# Reshaping a minibinder for a Corynebacterium RloB-like protein

The target, an RloB-like protein from Corynebacterium: MAPKRKYPARGYRPKKSRTRVERKTKFLIVTEGVLTEPQYFERLRPIVEQRYGVQLVSMPRTDKGNARGGNWKSDPFHVVKKCVEKRNEEETRSRKSKGDIPEFTRCFAVVDVDGRDVGKSPTVLQQAIALAADEGISLIVSNHKFEVWLIWHHDKASPSSAAERLTPQATELGFVEGKNISTEFPIENFLDACQRAKKAALVSPGSVGPNPSTAMPSLFDAIMQAQKNAN

The starting binder, 87 residues long: MRRRRRRVLTPAQRIILEFIRRMIRYGILRRSRRLRRLARRMARGEALTDREFRRLVRIAKRIARKYKNLSKEEETMIEFIIHIANN

Modelled complex:
């Protein structure tokens, strides 16, 4: 017998989720890109877990090796949708485990602004913002691309406002090789990168900041807030 | 700039309303007086009932099957509507 599901609740689940979060704070991160961003978060994961006690579970919107052809360049809506799907799956796993598996405390969608298609309201990005707000997903937007965040790991470089210059710039700095993050990328500079990004612009989740900007520091603010709450 | 001061729509309501308006404009939903009334009510900030939303989902699914030349933005609106229904 199928359950009687009428409609999804609008917005957050309203009730007190009484998960045991005292020991395992777990963040979900879904990325629009399938190579650069997942590699960044995979390198970040052990550092954040060891230093702040926050488990990062990151994945691209689509699996690597999906040979559908073409780039999935501007599909922030499906990034947010996957966040919701994975959150719902984890809530079910948590219930079935009677709380042994914790739920995701926060869910983040990491996306870019594609400057080539911003003109026809409502854009796919605007619809992603709407979905994220409705579902309580923290949407981290980098304008124009995630590479602005990578470039702020350098102590002297400032990311270009020209979208087509960002990947070349990151390559020139030795931070990426194609779409792969260099083994020499200074992942440990992430707090300095936060300071530089905030100096350029304060960007909230769910907002698109000026060009260039990124809301990536908000992820680290959430990580630090989660550490404080655990103590 | 707003022409009507009382139209504080949620982002979700704006997406749904725009979808309905485009489908009416394109003649896809021209014969649906019920959906036109719904659009007017939504423009005033009224929420959908459960039955109205289920009907909208059925219509969105039918349009997705029948019309393959929708813009990416319009296809996303359909997915948005369906996603809300399933979650």

The site spans two helical stretches of the target, around Phe77 and Leu131, and a loop containing Pro122. The binder meets it mainly with helices 1 and 4. Every structure and effect on binding described here is a computed prediction, not a measurement. Each variant mutates the best binder so far, called the parent.

## 1. What does p.Phe53Met + p.Ile59Val do?

Predicted binding is essentially unchanged, and the parent stays. In binder helix 3, Phe53 rests against target Tyr7, while Met53 has no lasting contact, nor does either residue at 59. The pose shifts, but the Tyr7 contact appears dispensable.

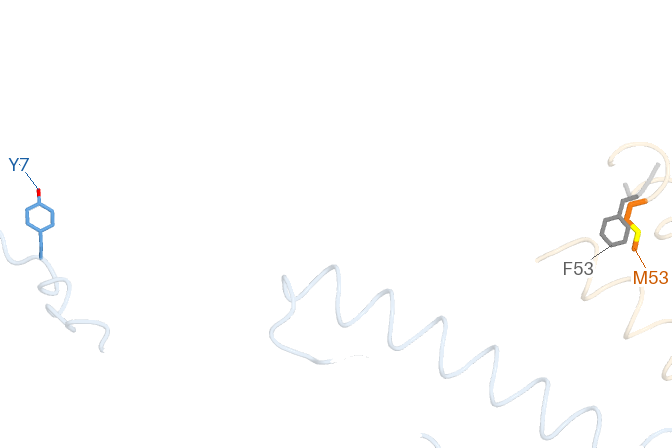
Close-up of p.Phe53Met by target Tyr7, with the old side chain gray, the new one orange and target residues blue. The close-ups each come from a single predicted structure, whose polar contacts are dashed; only those that persist from model to model count as bonds in the text.

## 2. How does p.Ile15Val + p.Arg54Tyr + p.Phe80Leu fare?

It falls far behind in the prediction, with no reliable placement. The parent's Ile15 (helix 1) meets target Pro122 and Gln127, and its Phe80 (helix 4) covers target Phe77, Ala130 and Leu131; position 54 lies outside the interface. Shrinking both hydrophobic side chains together may leave too little packing.

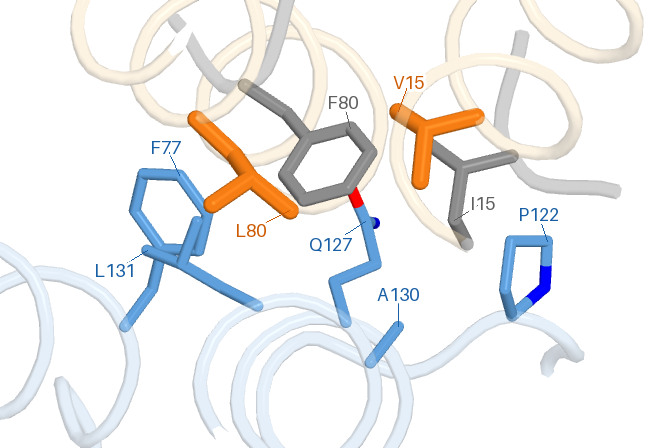
p.Phe80Leu and p.Ile15Val on the parent's pose, near target Phe77, Pro122 and Leu131.

## 3. What follows from p.Pro11Ser + p.Glu73Met?

Predicted binding is much weaker, and the pose uncertain. In the parent, Pro11 touches target Ala130, while Glu73 lies against target Thr123 and shares a backbone hydrogen bond with Gln127. Losing either proline's nonpolar ring or glutamate's charge could be responsible.

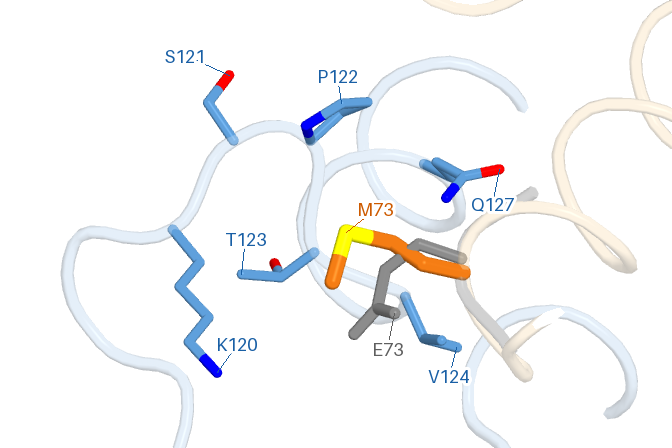
p.Glu73Met beside target Lys120, Thr123 and Gln127.

## 4. What about p.Glu52Asp + p.Glu73Lys + p.Glu79Gln?

The modelled interface deteriorates sharply, leaving no dependable pose. Binder Glu79 hydrogen-bonds to target His78 and forms a salt bridge with Lys81, which neutral glutamine cannot do. Binder Lys73 would also bring positive charge near target Lys120. Position 52 has no regular contact in the parent.

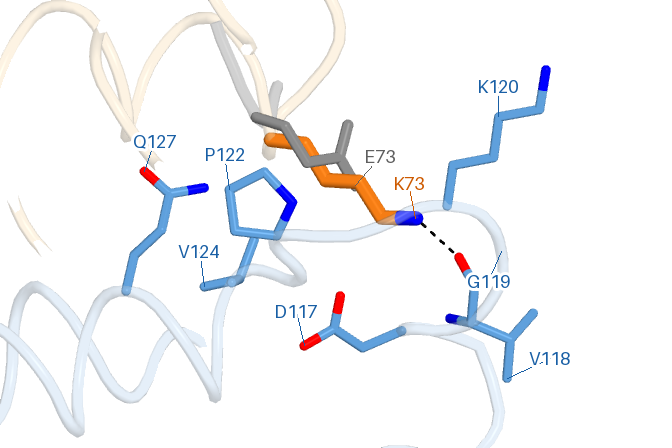
p.Glu73Lys near target Asp117, Lys120 and Gln127.

## 5. What does p.Thr76Ile + p.Ile78Val + p.His83Phe change?

Predicted binding is stronger, and this variant becomes the parent. Binder Phe83 gives up histidine's hydrogen bond to target Glu135, keeps Val84 and Leu131, and adds Lys81 and Glu85. Binder Ile76 retains threonine's partners, target Phe77 and Gln127, while position 78 stays out of contact. Elsewhere, binder Ala12 now reaches target Asp134. Extra hydrophobic surface probably helps, though no mutation is isolated.

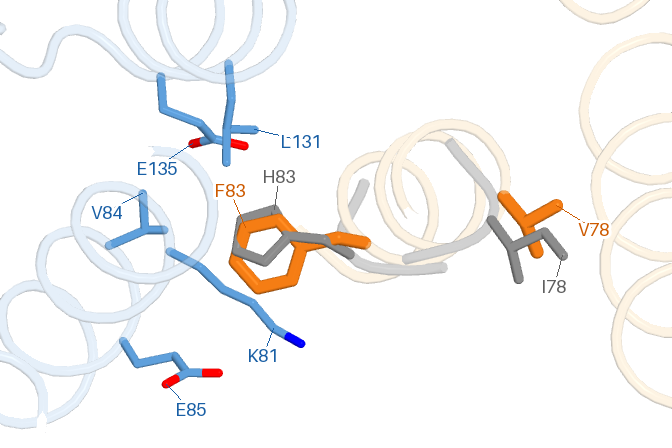
p.His83Phe and p.Ile78Val, with target Lys81, Val84, Leu131 and Glu135.

## 6. How does p.Ile15Asp + p.Arg22Asn compare?

It is predicted to bind far more weakly, without settling into a pose. Aspartate puts a charge where binder Ile15 nestles against target Pro122, Gln127 and Ala130. Asparagine may be too short to keep binder Arg22's hydrogen bond to the target's Ser121 backbone.

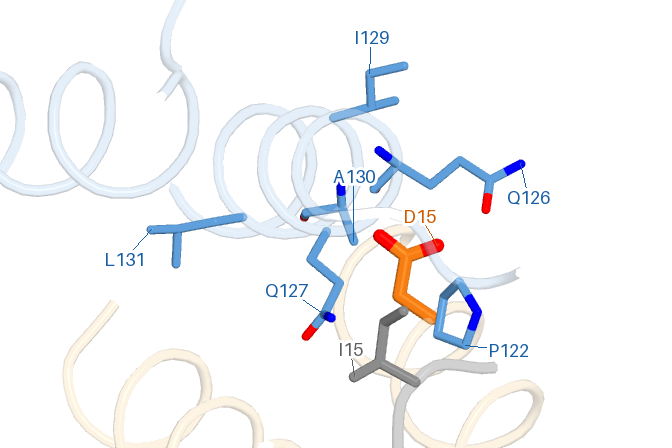
p.Ile15Asp on the parent's pose, near target Pro122, Gln127 and Ala130.

## 7. What comes of p.Ala12Arg + p.Ile15Trp + p.Ile76Arg?

Together they are predicted to impair binding severely, and placement becomes unreliable. Binder Arg12 could in principle pair with target Asp134. However, tryptophan may crowd Ile15's space by target Pro122, and binder Arg76 brings charge to isoleucine's contact with target Phe77.

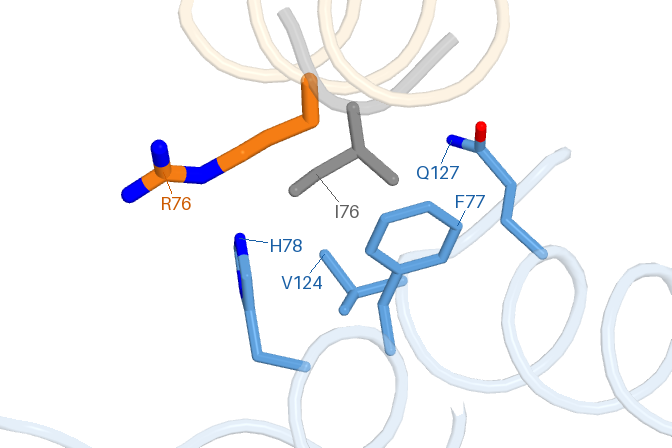
p.Ile76Arg on the parent's pose, near target Phe77, His78 and Val124.

## 8. What does p.Ala12Leu + p.Glu74Asp do?

The modelled interface improves, making this the new parent. Binder Leu12 sits against target Asp134 as alanine does, presumably offering more surface; neither acid at 74 makes lasting contact. Binder Glu73 gains a salt bridge to target Lys120, and binder Ile76 reaches target His78 and Val124, so the benefit may be partly indirect.

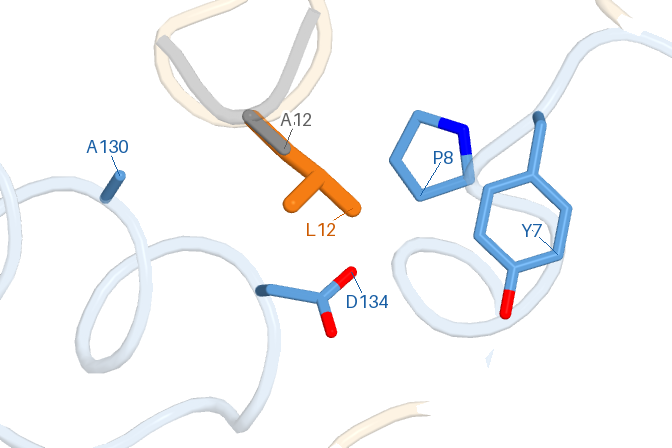
p.Ala12Leu near target Ala130 and Asp134, with the parent laid onto the variant's pose.

## 9. How does p.Phe80Leu + p.Phe83Asn fare?

Predicted binding is much weaker, with no trustworthy pose. Both rings leave helix 4's contact with target Leu131. Small, polar asparagine seems a poor substitute for binder Phe83 over target Val84, though leucine may contribute to the loss.

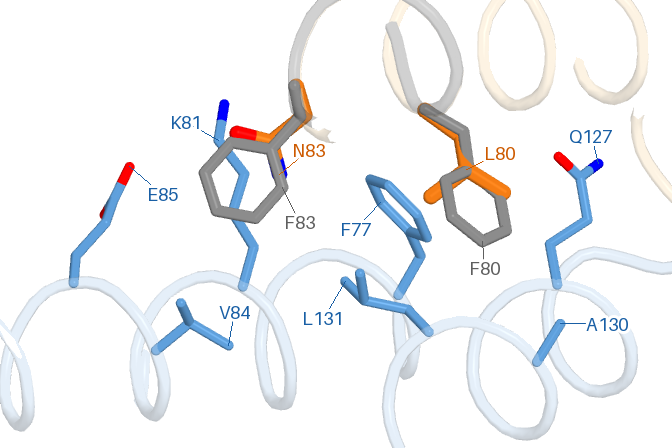
p.Phe83Asn and p.Phe80Leu on the parent's pose, near target Phe77, Val84 and Leu131.

## 10. What about p.Leu12Lys + p.Phe53Leu + p.Phe80Leu?

This variant comes out far behind in the prediction and docks differently. Binder Leu80 leaves the Phe77 patch for target Val34, Thr62, Lys64 and Trp72. Binder Lys12 loses leucine's contact with target Asp134 despite its complementary charge, and position 53 remains unengaged. The contacts do not reveal which mutation drives the move.

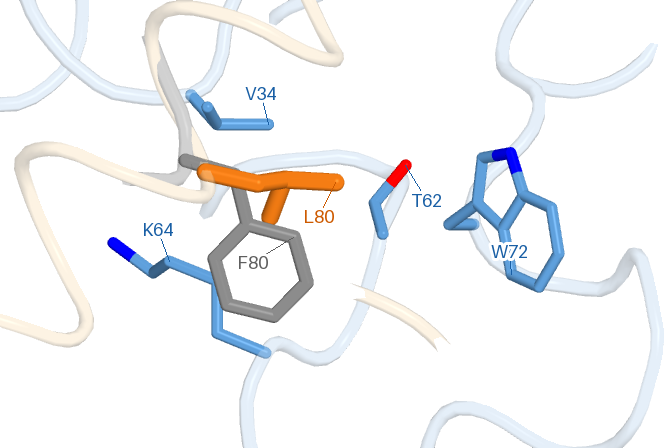
p.Phe80Leu near target Val34, Thr62, Lys64 and Trp72, with the parent laid onto the variant's pose.

## 11. What follows from p.Arg6Gly + p.Phe80Leu?

Predicted binding stays about level, so the parent is retained. Binder Leu80 keeps target Phe77 and Leu131 but drops Gln127 and Ala130, while binder Pro11 picks up target Ile129. Loop position 6 has no regular contact either way. Leucine thus appears adequate at 80, suggesting that earlier losses involve its companion mutations.

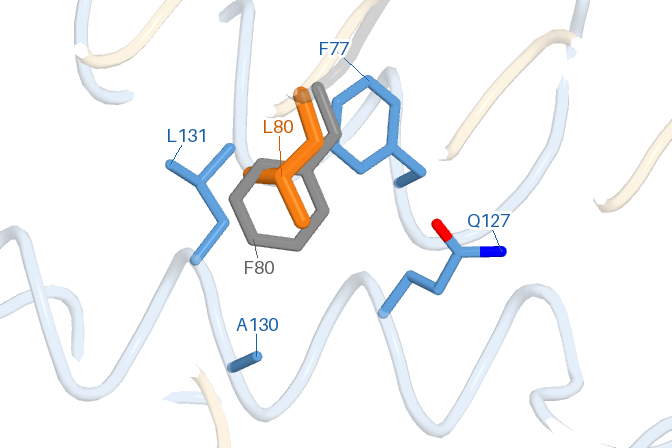
p.Phe80Leu with target Phe77, Gln127, Ala130 and Leu131.

## 12. What does p.Ile15Asn + p.Met77Asn + p.Phe83Lys change?

The modelled interface deteriorates greatly, and no clear pose emerges. Binder Ile15 and Met77 both lean on target Pro122 and Gln127, and asparagines would strip that hydrophobic cover. Binder Lys83 may additionally repel target Lys81.

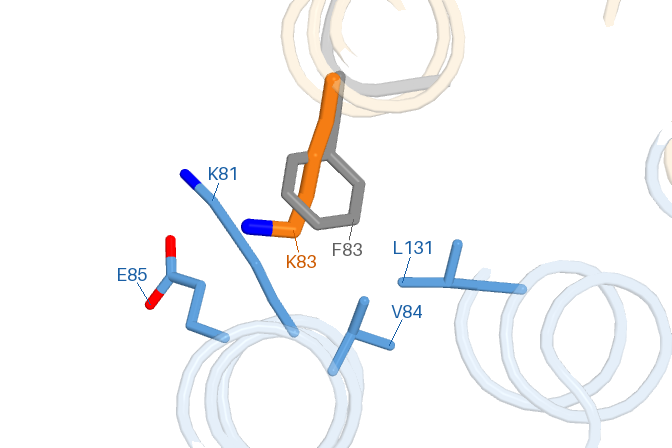
p.Phe83Lys on the parent's pose, near target Lys81, Val84 and Leu131.

## 13. How does p.Tyr26Asp + p.Phe80Leu + p.Ile84Val compare?

It is predicted to bind more tightly and becomes the parent. Binder Leu80 holds target Phe77 and Gln127, releasing Ala130 and Leu131. Binder Val84, like isoleucine, only grazes target Leu131 and Asp134, and position 26 stays clear. Binder Glu18 gains a hydrogen bond to target Ser121, but Glu73 loses its salt bridge to target Lys120, which now lies near the binder's like-charged Arg22. These mixed changes do not clearly explain the gain.

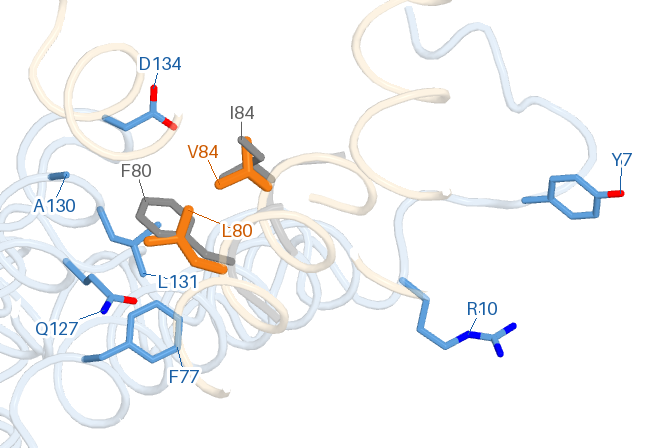
p.Phe80Leu and p.Ile84Val, with target Phe77, Gln127, Leu131 and Asp134.

## 14. What comes of p.Arg22Ala + p.Ser71Leu + p.Asp74Asn?

Predicted binding is far weaker, and the pose doubtful. All three binder positions border target Lys120, though Asp74 only brushes it. Alanine removes a possible repulsion, but also Arg22's hydrogen bond to the target's Ser121 backbone. Bulkier Leu71 might crowd the target loop.

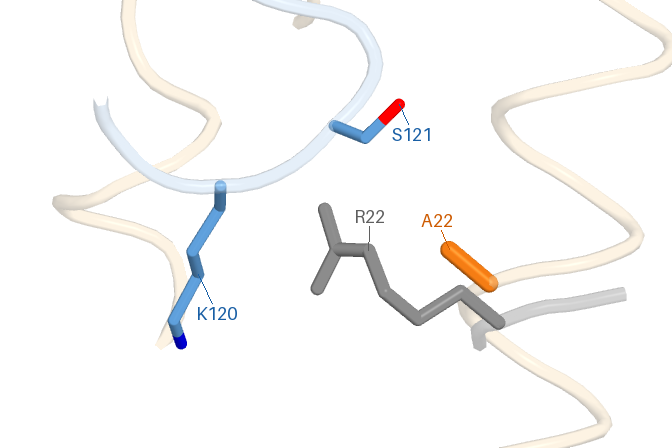
p.Arg22Ala on the parent's pose, beside target Lys120 and Ser121.

## 15. What does p.Leu12Val + p.Glu73Val + p.Leu80Val do?

The trio is predicted to impair binding heavily, giving no secure placement. Short, branched valine suits helices poorly. It may also fall short of the parent's target contacts: Asp134 from position 12, Gly119, Lys120 and Thr123 from 73, and Phe77 from 80.

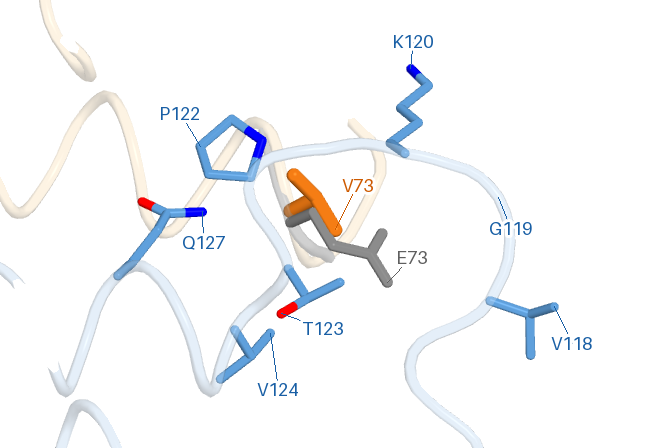
p.Glu73Val near target Gly119, Lys120 and Thr123.

## 16. How does p.Glu18Ala + p.Asp74Glu + p.Glu79Leu fare?

It lands far behind in the prediction, with an unresolved pose. Alanine cannot make binder Glu18's hydrogen bond to target Ser121, and leucine cannot replace binder Glu79's polar links to target His78 and Lys81. Glutamate at 74, already present in earlier parents, is a less likely cause.

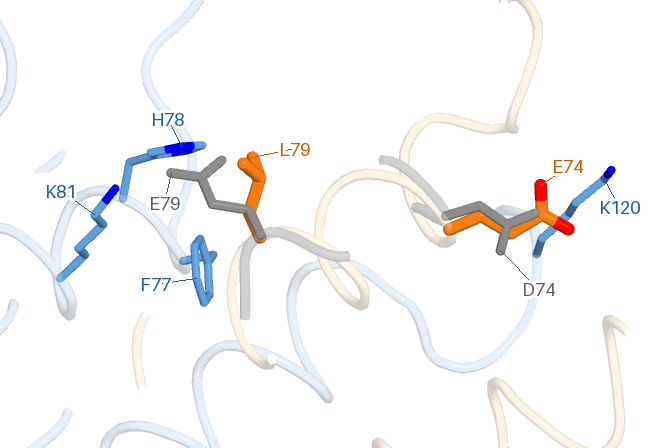
p.Glu79Leu and p.Asp74Glu on the parent's pose, near target His78, Lys81 and Lys120.

## 17. What about p.Ile15Asp + p.Glu18Thr?

Predicted binding is much weaker, in a different pose. Binder Asp15 abandons the Pro122 patch and hydrogen-bonds to target Trp72, while Thr18 loses glutamate's hold on target Ser121 and Pro122. The original patch plausibly disfavors a buried charge.

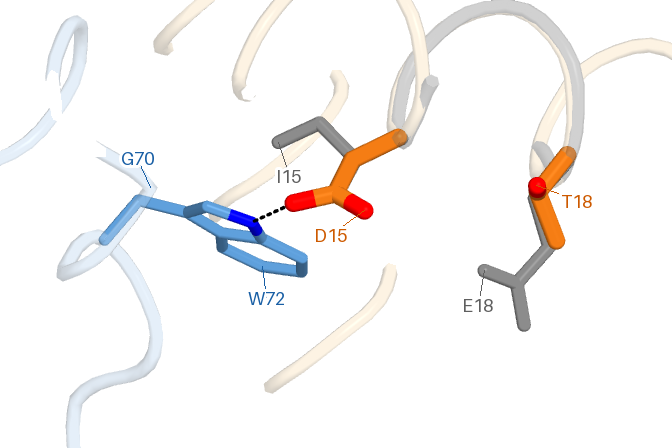
p.Ile15Asp and p.Glu18Thr near target Gly70 and Trp72, with the parent laid onto the variant's pose.

## 18. What follows from p.Ile15Leu + p.Met77Ile?

The modelled interface deteriorates markedly, and placement is uncertain. Both binder side chains remain hydrophobic, but their branching changes where the parent fits against target Pro122 and Gln127. Shape therefore seems to matter here, at one position or both.

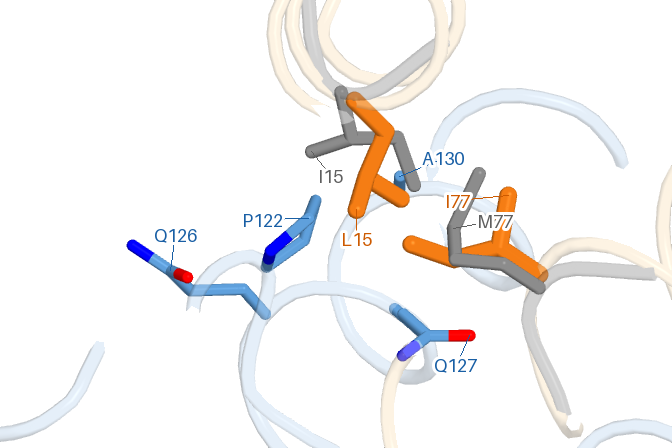
p.Ile15Leu and p.Met77Ile on the parent's pose, near target Pro122, Gln127 and Ala130.

## What does this target want from a binder?

The best design is variant 13, which also carries the mutations of variants 5 and 8. Its modelled interface is confident, and it is predicted to bind far more tightly than the start.

Its sequence: MRRRRRRVLTPLQRIILEFIRRMIRDGILRRSRRLRRLARRMARGEALTDREFRRLVRIAKRIARKYKNLSKEDEIMVELIIFVANN

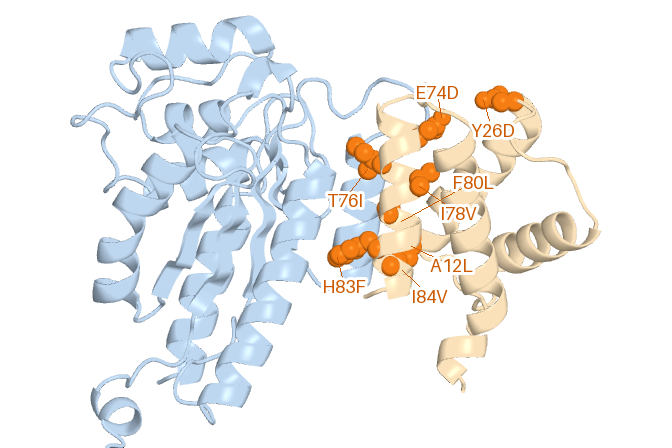
The final complex, with the target pale blue, the binder pale orange and side chains that differ from the start as orange spheres.

The predictions favor a hydrophobic core on binder helices 1 and 4: Ile15 and Met77 against target Pro122 and Gln127, Ile76 and either leucine or phenylalanine at 80 against target Phe77, and Phe83 over target Val84 and Leu131. Binder Pro11 and Leu12 extend it to target Ala130 and Asp134.

Around that core, they favor long polar side chains: binder Glu18 and Arg22 toward target Ser121, Glu73 by the target's Lys120 loop, and Glu79 paired with target His78 and Lys81.

They disfavor charge or small polar residues in the core, removing those glutamates, and reshaping the Ile15 and Met77 pair, even conservatively. Because every variant combines mutations, each position's preference remains an inference.